User: A leucine in a loop, just past the end of a strand, marks this site on the addiction module toxin RelE from Phyllobacterium zundukense.

The target is: MKQLKFLGDSIKRLRDFPAFARQDAGYQLDKVQRGEEPDDYKPMPSISRGVAEIRIWDDSGTYRLIYTAKMPDAVCVLSVFQKKTQTTRAQEIRLA

The starting minibinder is: DAFVEILKKALKNPKLMKQFRELLSPIEKLLKNGDEEYYESVKKSVKDMMKEALKYAIETGSKEAKEMLKYLYKLMRKVKEEMEKAEEANQ

Here is the predicted structure of the unmutated complex.
Amino acid sequence: MKQLKFLGDSIKRLRDFPAFARQDAGYQLDKVQRGEEPDDYKPMPSISRGVAEIRIWDDSGTYRLIYTAKMPDAVCVLSVFQKKTQTTRAQEIRLA
Amino acid sequence: DAFVEILKKALKNPKLMKQFRELLSPIEKLLKNGDEEYYESVKKSVKDMMKEALKYAIETGSKEAKEMLKYLYKLMRKVKEEMEKAEEANQ
């Protein structure tokens, strides 16, 4: 079973997920640590080969974990965030 | 820092160093869509890795450590550039 390594303080962002999203993210990462595929993921070759995105669906929105399992003994989480909706982004741009 | 632990092993193992650089390369692209919390997080990790690579390069003269230090310096500059862009956007 691979260890789980977070870049910098990205684990703090995971801890800030709503409870269901945080619990689901933990479940999906545990699957990857055992060498299994997450339930909903997309390879991200535009970022780098071997990098993928775990997609977490929640009533409050969608959440993303960018990770790689290329290291022999570790699953490395590179970024953790909530994907903003297109409407929310437009409001932020106009208000800025 | 978990990434400093990986770096320590990679400095002693050229095969692992290649994998470690592949681990770091996506960070450059992820910075373009990051926020201040992400930039601070990456900055701290890169700073700690730079300290370790410098220490190893001084102690051993390792060419790999010197090359890794050059790479980490470039990455730190990119982090600082993205942080500056984010601060300007808030003005």
């Amino acid at each position: 079973m691979k260890q789980l390594k977070f870049l910098g303080d990205s684990i703090k962002r995971l801890r800030d997920f709503p409870a269901f999203a945080r619990q689901d993210a933990g479940y999906q990462l545990d699957k990857v640590q055992r060498g299994e595929e997450p339930d909903d993921y997309k390879p991200m070759p535009s970022i780098s080969r071997g990098v993928a995105e775990i997609r977490i669906w929640d009533d409050s929105g969608t959440y993303r974990l960018i990770y790689t399992a290329k290291m022999p003994d570790a699953v490395c989480v590179l970024s953790v965030f909530q994907k903003k909706t297109q409407t929310t982004r437009a409001q932020e741009i106009r208000l800025a | 820092d978990a990434f400093v632990e990986i770096l320590k092993k990679a400095l002693k193992n050229p095969k692992l160093m290649k994998q470690f650089r592949e681990l770091l390369s996506p960070i450059e692209k992820l910075l373009k869509n990051g926020d201040e919390e992400y930039y601070e997080s990456v900055k701290k990790s890169v700073k700690d890795m730079m300290k370790e690579a410098l220490k190893y390069a001084i102690e051993t003269g390792s060419k790999e450590a010197k090359e890794m230090l050059k790479y980490l310096y470039k990455l730190m500059r990119k982090v600082k550039e993205e942080m500056e862009k984010a601060e300007e956007a808030n003005q």

How should I read the results of swaps in this binder?

Model: Structures and binding effects alike are computed, so experiments might disagree. Each mutant is built on the running best and compared with it.

User: What does Y38->L do in helix 3?

Model: It ranks lower, so the starting design stays. Tyrosine hydrogen-bonds to the backbone of target L78 and rests against S79. Leucine has no hydroxyl and only grazes target L7 and L78, so it may offer too little in exchange.

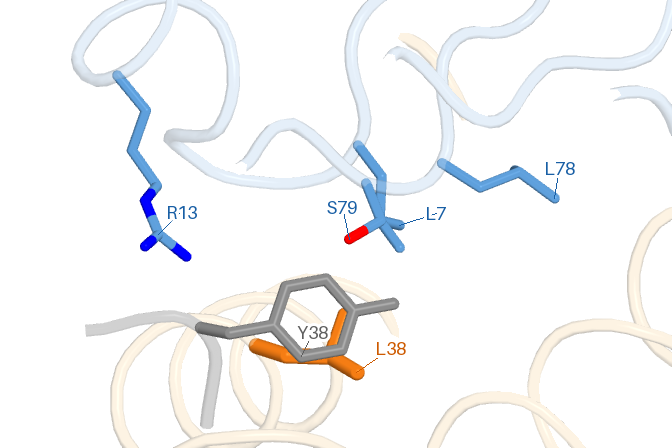
Y38->L beside target L7, R13, L78 and S79, with the old side chain gray, the new one orange and target residues blue. In every panel, a dashed line is a polar contact in that particular model; the discussion ignores those that don't recur across predictions.

User: And S45->V, in the same helix?

Model: It is predicted to boost binding and becomes the running best. Serine only brushes target L7 and G8, whereas valine settles against L7, plausibly because a nonpolar side chain suits that leucine. Several contacts elsewhere also shift.

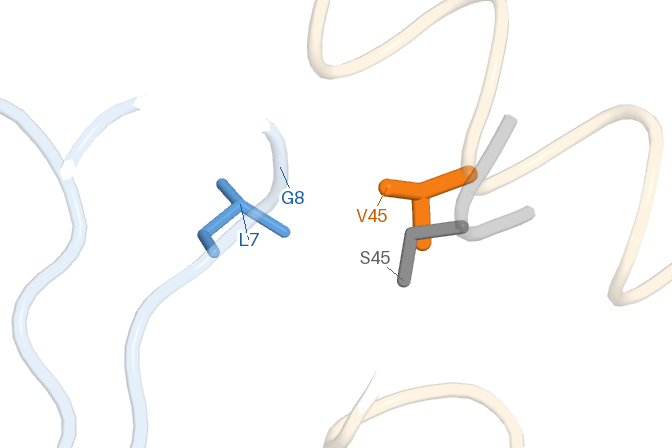
S45->V with target L7 and G8.

User: How about A2->K in helix 1?

Model: That is a large predicted loss. Alanine sits against target K5, while lysine hardly meets it, and binder D1 loses its hydrogen bond to the backbone of target G8. A long, positive side chain probably fits poorly beside another lysine.

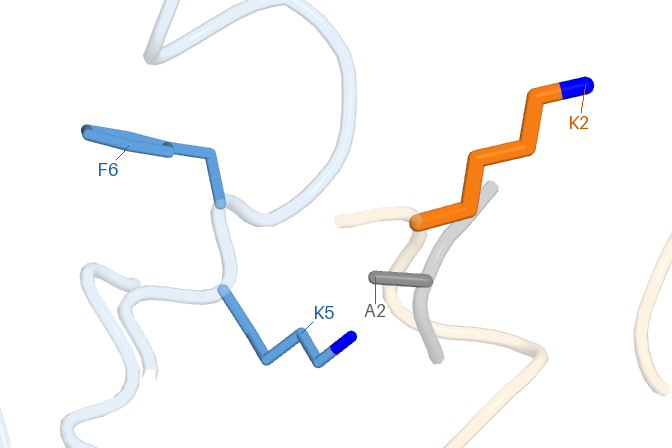
A2->K with target K5 and F6.

User: What about I27->T in helix 2?

Model: It ranks far lower. Isoleucine spans target L7 and L78, but threonine reaches only L7. The smaller, more polar residue likely covers these leucines less well.

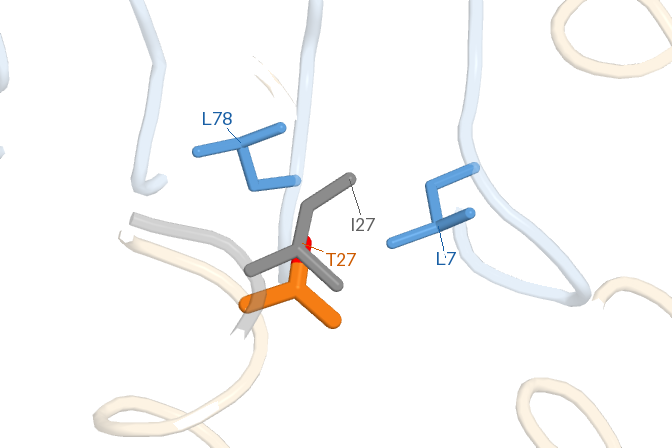
I27->T with target L7 and L78.

User: And I6->L + P26->A, in helices 1 and 2?

Model: The pair is computed to be favorable, and both swaps carry forward. Position 6 still touches target K5. Alanine largely gives up proline's contacts with target S48, V51 and L78, while binder F3 gains target K5 and binder L23 gains target L78. Removing proline may relax the helix, but neither swap can be credited alone.

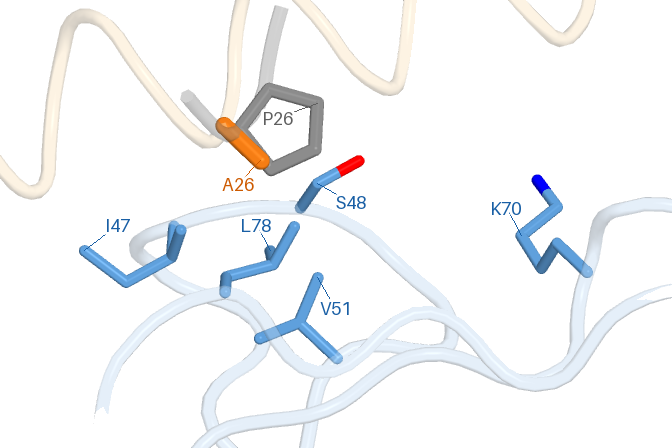
P26->A with target I47, S48, V51, K70 and L78.

User: What comes of L6->P + K29->E, in those same helices?

Model: It ranks far lower, and the binder cannot be placed reliably. Beforehand, L6 touches target K5, and K29 lies against target I47 and hydrogen-bonds to its backbone. Proline could disrupt helix 1, and glutamate cannot donate that bond, but their effects are not separable here.

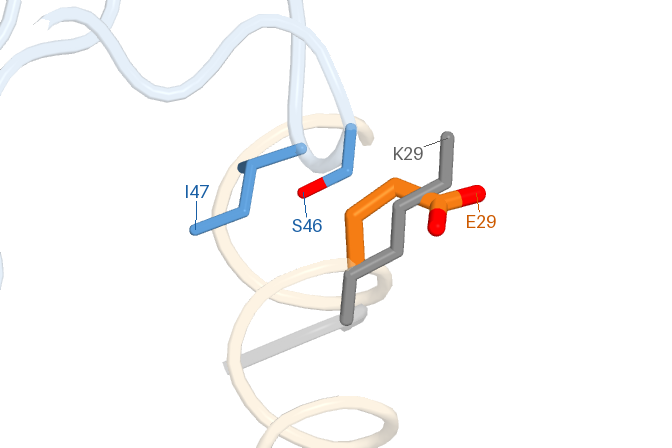
K29->E with target S46 and I47.

User: How does L23->I fare in helix 2?

Model: It is a predicted gain and is kept. Leucine contacts target M71, C76 and L78; isoleucine retains M71 and trades the others for T68 and K70. Both are hydrophobic, so the difference probably lies in shape.

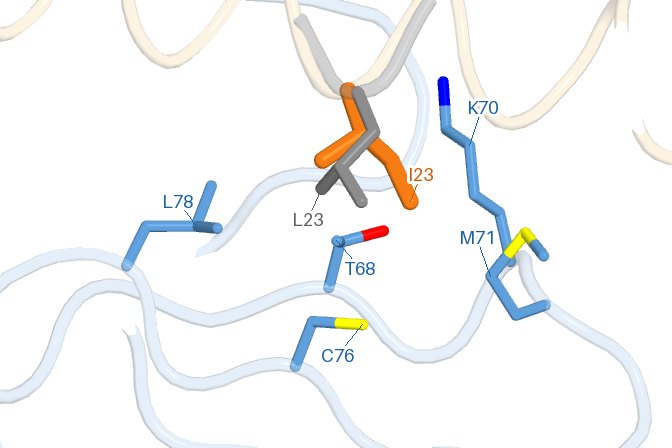
L23->I with target T68, K70, M71, C76 and L78.

User: And L6->M in helix 1?

Model: It is computed to be unfavorable. The side chain moves from target K5 to C76, while binder F3 loses target K5 and binder S41 loses target G8. The flexible methionine's new contact apparently fails to compensate.

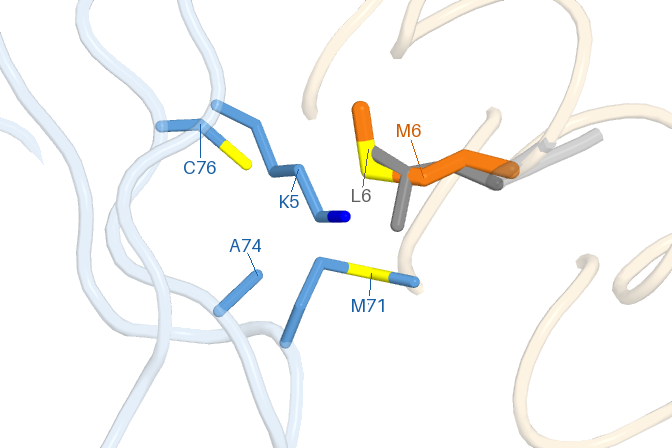
L6->M with target K5, M71, A74 and C76.

User: What does F20->S do in helix 2?

Model: It is predicted to diminish binding sharply. Phenylalanine only skims target M71, and serine has no stable contact, so direct contacts explain little. Binder L16 also loses target M71, and binder Q19 loses its bond to the backbone of target K70, suggesting that the ring supports the binder's own structure.

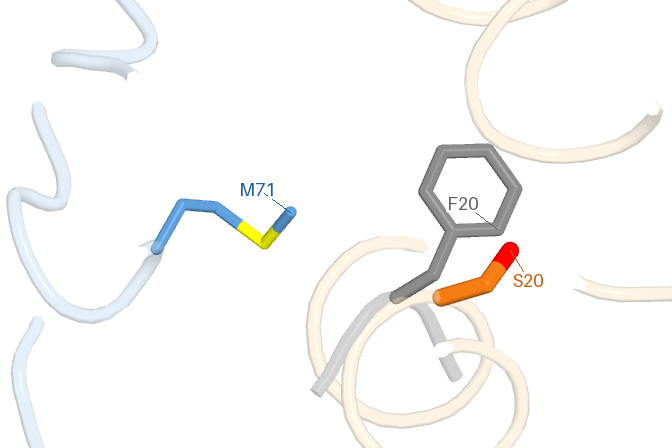
F20->S with target M71.

User: And A2->G, near the start of helix 1?

Model: This mutant ranks higher and becomes the running best. Glycine scarcely reaches target K5, which alanine touches, and binder L6 loses that contact too. The contacts do not explain the gain, though with the lysine result it suggests that small size suits this position.

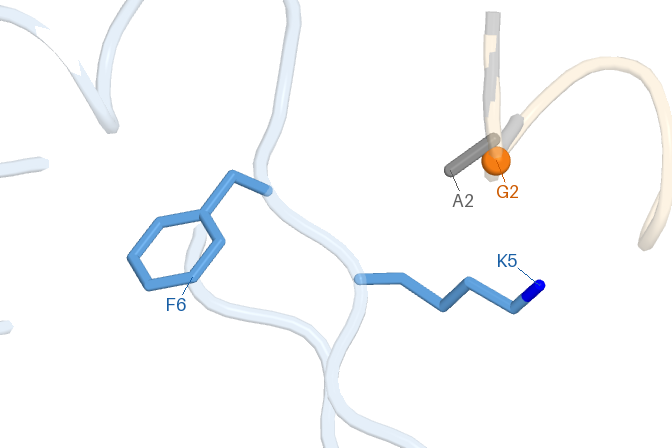
A2->G with target K5 and F6.

User: What about I27->Q in helix 2?

Model: It is computed to be strongly unfavorable. Like threonine, glutamine keeps target L7 and loses L78, and a new salt bridge from binder E37 to target K12 does not rescue it. With short and long polar residues both faring badly, this spot appears to need hydrophobic bulk.

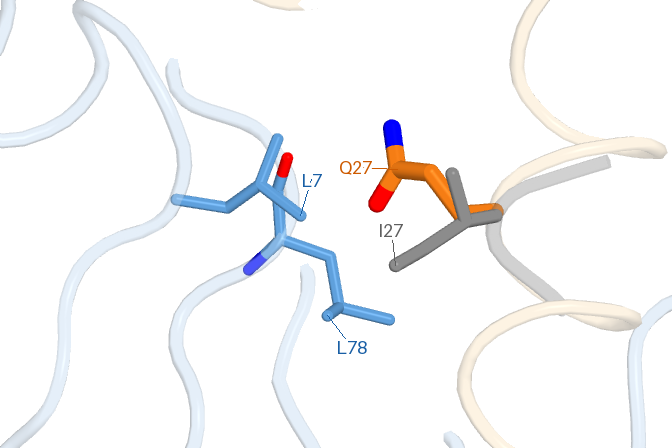
I27->Q with target L7 and L78.

User: And K29->V, further along that helix?

Model: It ranks about the same, so lysine stays. Valine still leans on target I47 without the backbone hydrogen bond, which suggests that bond is dispensable.

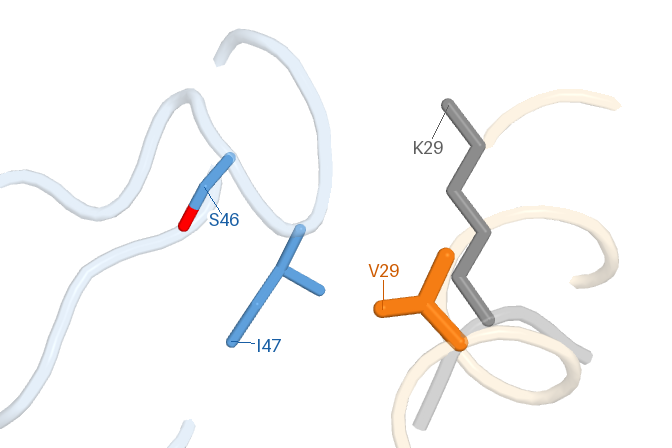
K29->V with target S46 and I47.

User: How does F20->K fare in helix 2?

Model: It brings a large predicted loss, with no dependable bound arrangement. Since phenylalanine meets target M71 only lightly, the charge may be disturbing the binder's hydrophobic interior, consistent with the serine result.

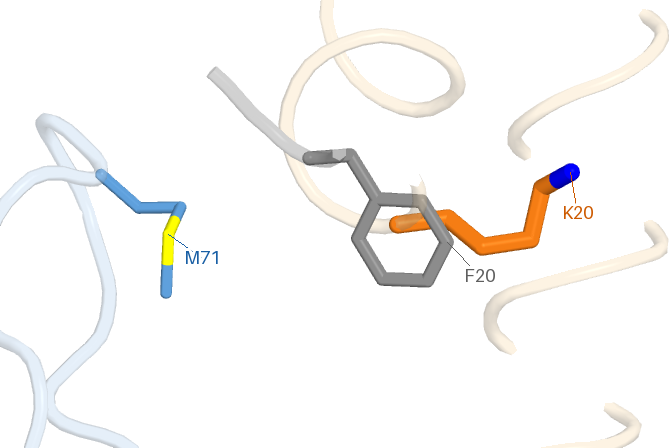
F20->K with target M71.

User: What about Y38->E in helix 3?

Model: Predicted binding is essentially unchanged, and tyrosine stays. Its contacts with target L7 and S79 give way to a salt bridge with R13 and a hydrogen bond to S79. These polar links may repay the loss of the ring, as leucine could not.

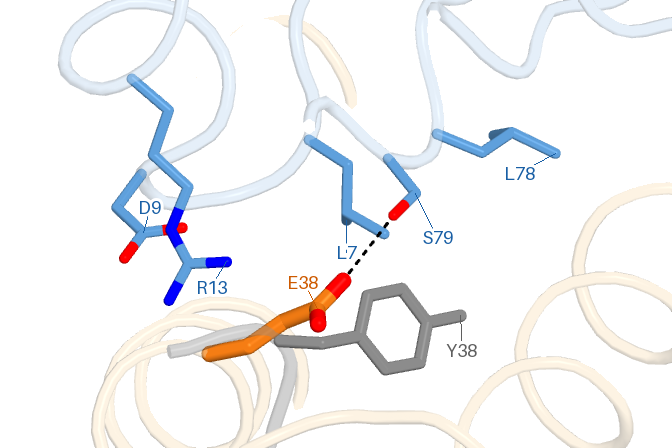
Y38->E with target L7, D9, R13, L78 and S79.

User: And Y38->E + E88->A, which adds a swap in helix 4?

Model: The pair ranks about level, and neither is kept. Here E38 touches target R13 without the salt bridge, so that link looks uncertain. Position 88 has no lasting target contact with either residue.

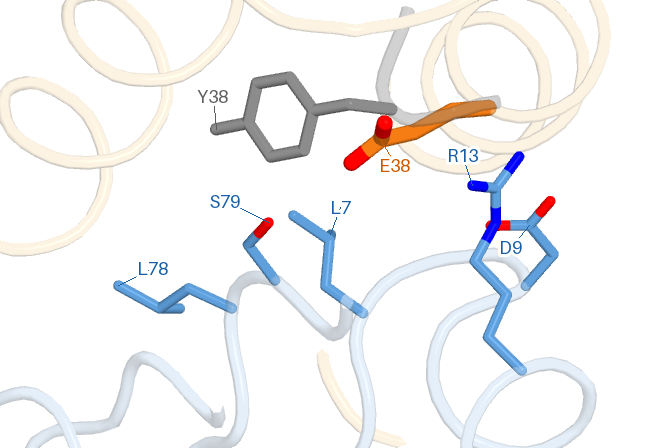
Y38->E in the double mutant, with target L7, D9, R13, L78 and S79.

User: What comes of E22->W + S41->Y, in helices 2 and 3?

Model: Together they are predicted to diminish binding greatly. Tryptophan spreads over target S48 through V51, T68 and K70 and hydrogen-bonds to S48, but forfeits the K70 salt bridge. Tyrosine meets target D9, S10 and R13, giving up serine's G8 contact and D9 backbone bond. Binder Q19 also loses its bond to target K70. The bulk may displace useful polar links, though either swap could be responsible.

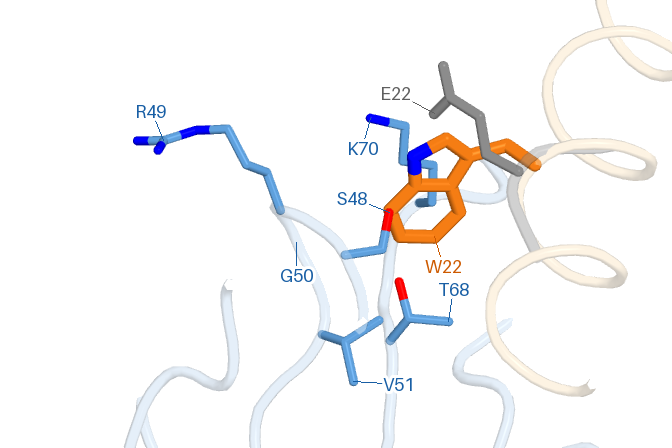
E22->W with target S48, R49, G50, V51, T68 and K70.

User: And K9->Y in helix 1?

Model: It ranks lower. Lysine lies just within reach of target D73, while tyrosine holds no contact. A weak charge attraction may be lost, but the contacts offer little evidence.

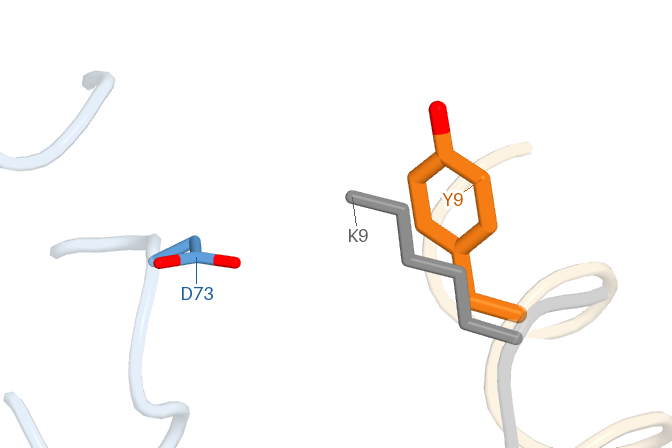
K9->Y with target D73.

User: What does V45->L do in helix 3?

Model: It is a predicted loss, so valine stays. Both residues rest on target L7, so contacts alone do not separate them. Given the serine result, a compact nonpolar side chain may fit best.

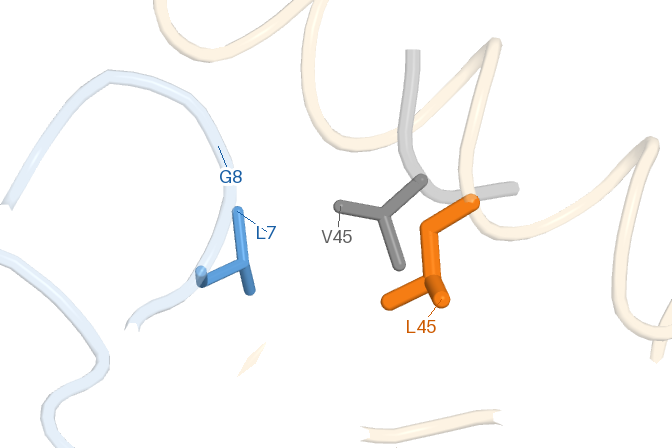
V45->L with target L7 and G8.

User: Which design is best overall?

Model: The one carrying A2->G + I6->L + L23->I + P26->A + S45->V. It ranks far higher than the start, and its interface is predicted with confidence.

Its sequence is: DGFVELLKKALKNPKLMKQFREILSAIEKLLKNGDEEYYESVKKVVKDMMKEALKYAIETGSKEAKEMLKYLYKLMRKVKEEMEKAEEANQ

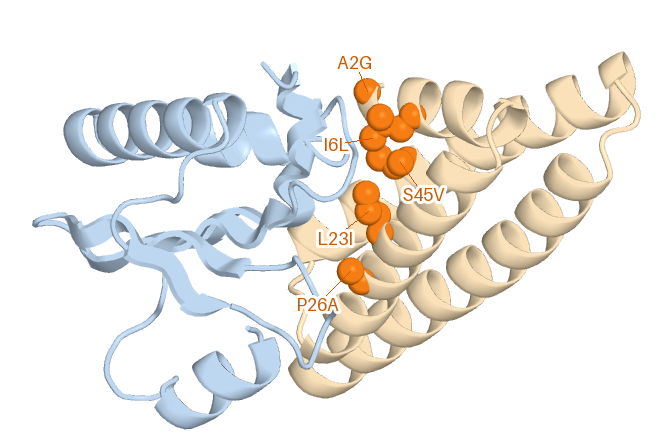
The whole final complex, with the target pale blue, the binder pale orange and side chains that differ from the start as orange spheres.

User: What does this target want from a binder?

Model: The predictions favor hydrophobic cover over target L7 and L78, supplied by binder F3, I27, L30 and a compact V45. Binder L16 and I23 extend that cover to target M71. Around it, binder E22, E37 and K44 form salt bridges with target K70, R13 and D9, respectively, while binder Q19 and S41 hydrogen-bond to the target backbone, though no swap isolates these links.

Within the binder, the predictions also favor a tiny residue at 2, leucine over methionine at 6, lysine over tyrosine at 9 and phenylalanine at 20. Position 29 tolerates valine, and 38 tolerates glutamate but not leucine. They disfavor polar residues at 20 or 27, lysine at 2 and leucine at 45. Tested only as pairs, proline at 6 with glutamate at 29, and large aromatics at 22 and 41, are also predicted to be worth avoiding.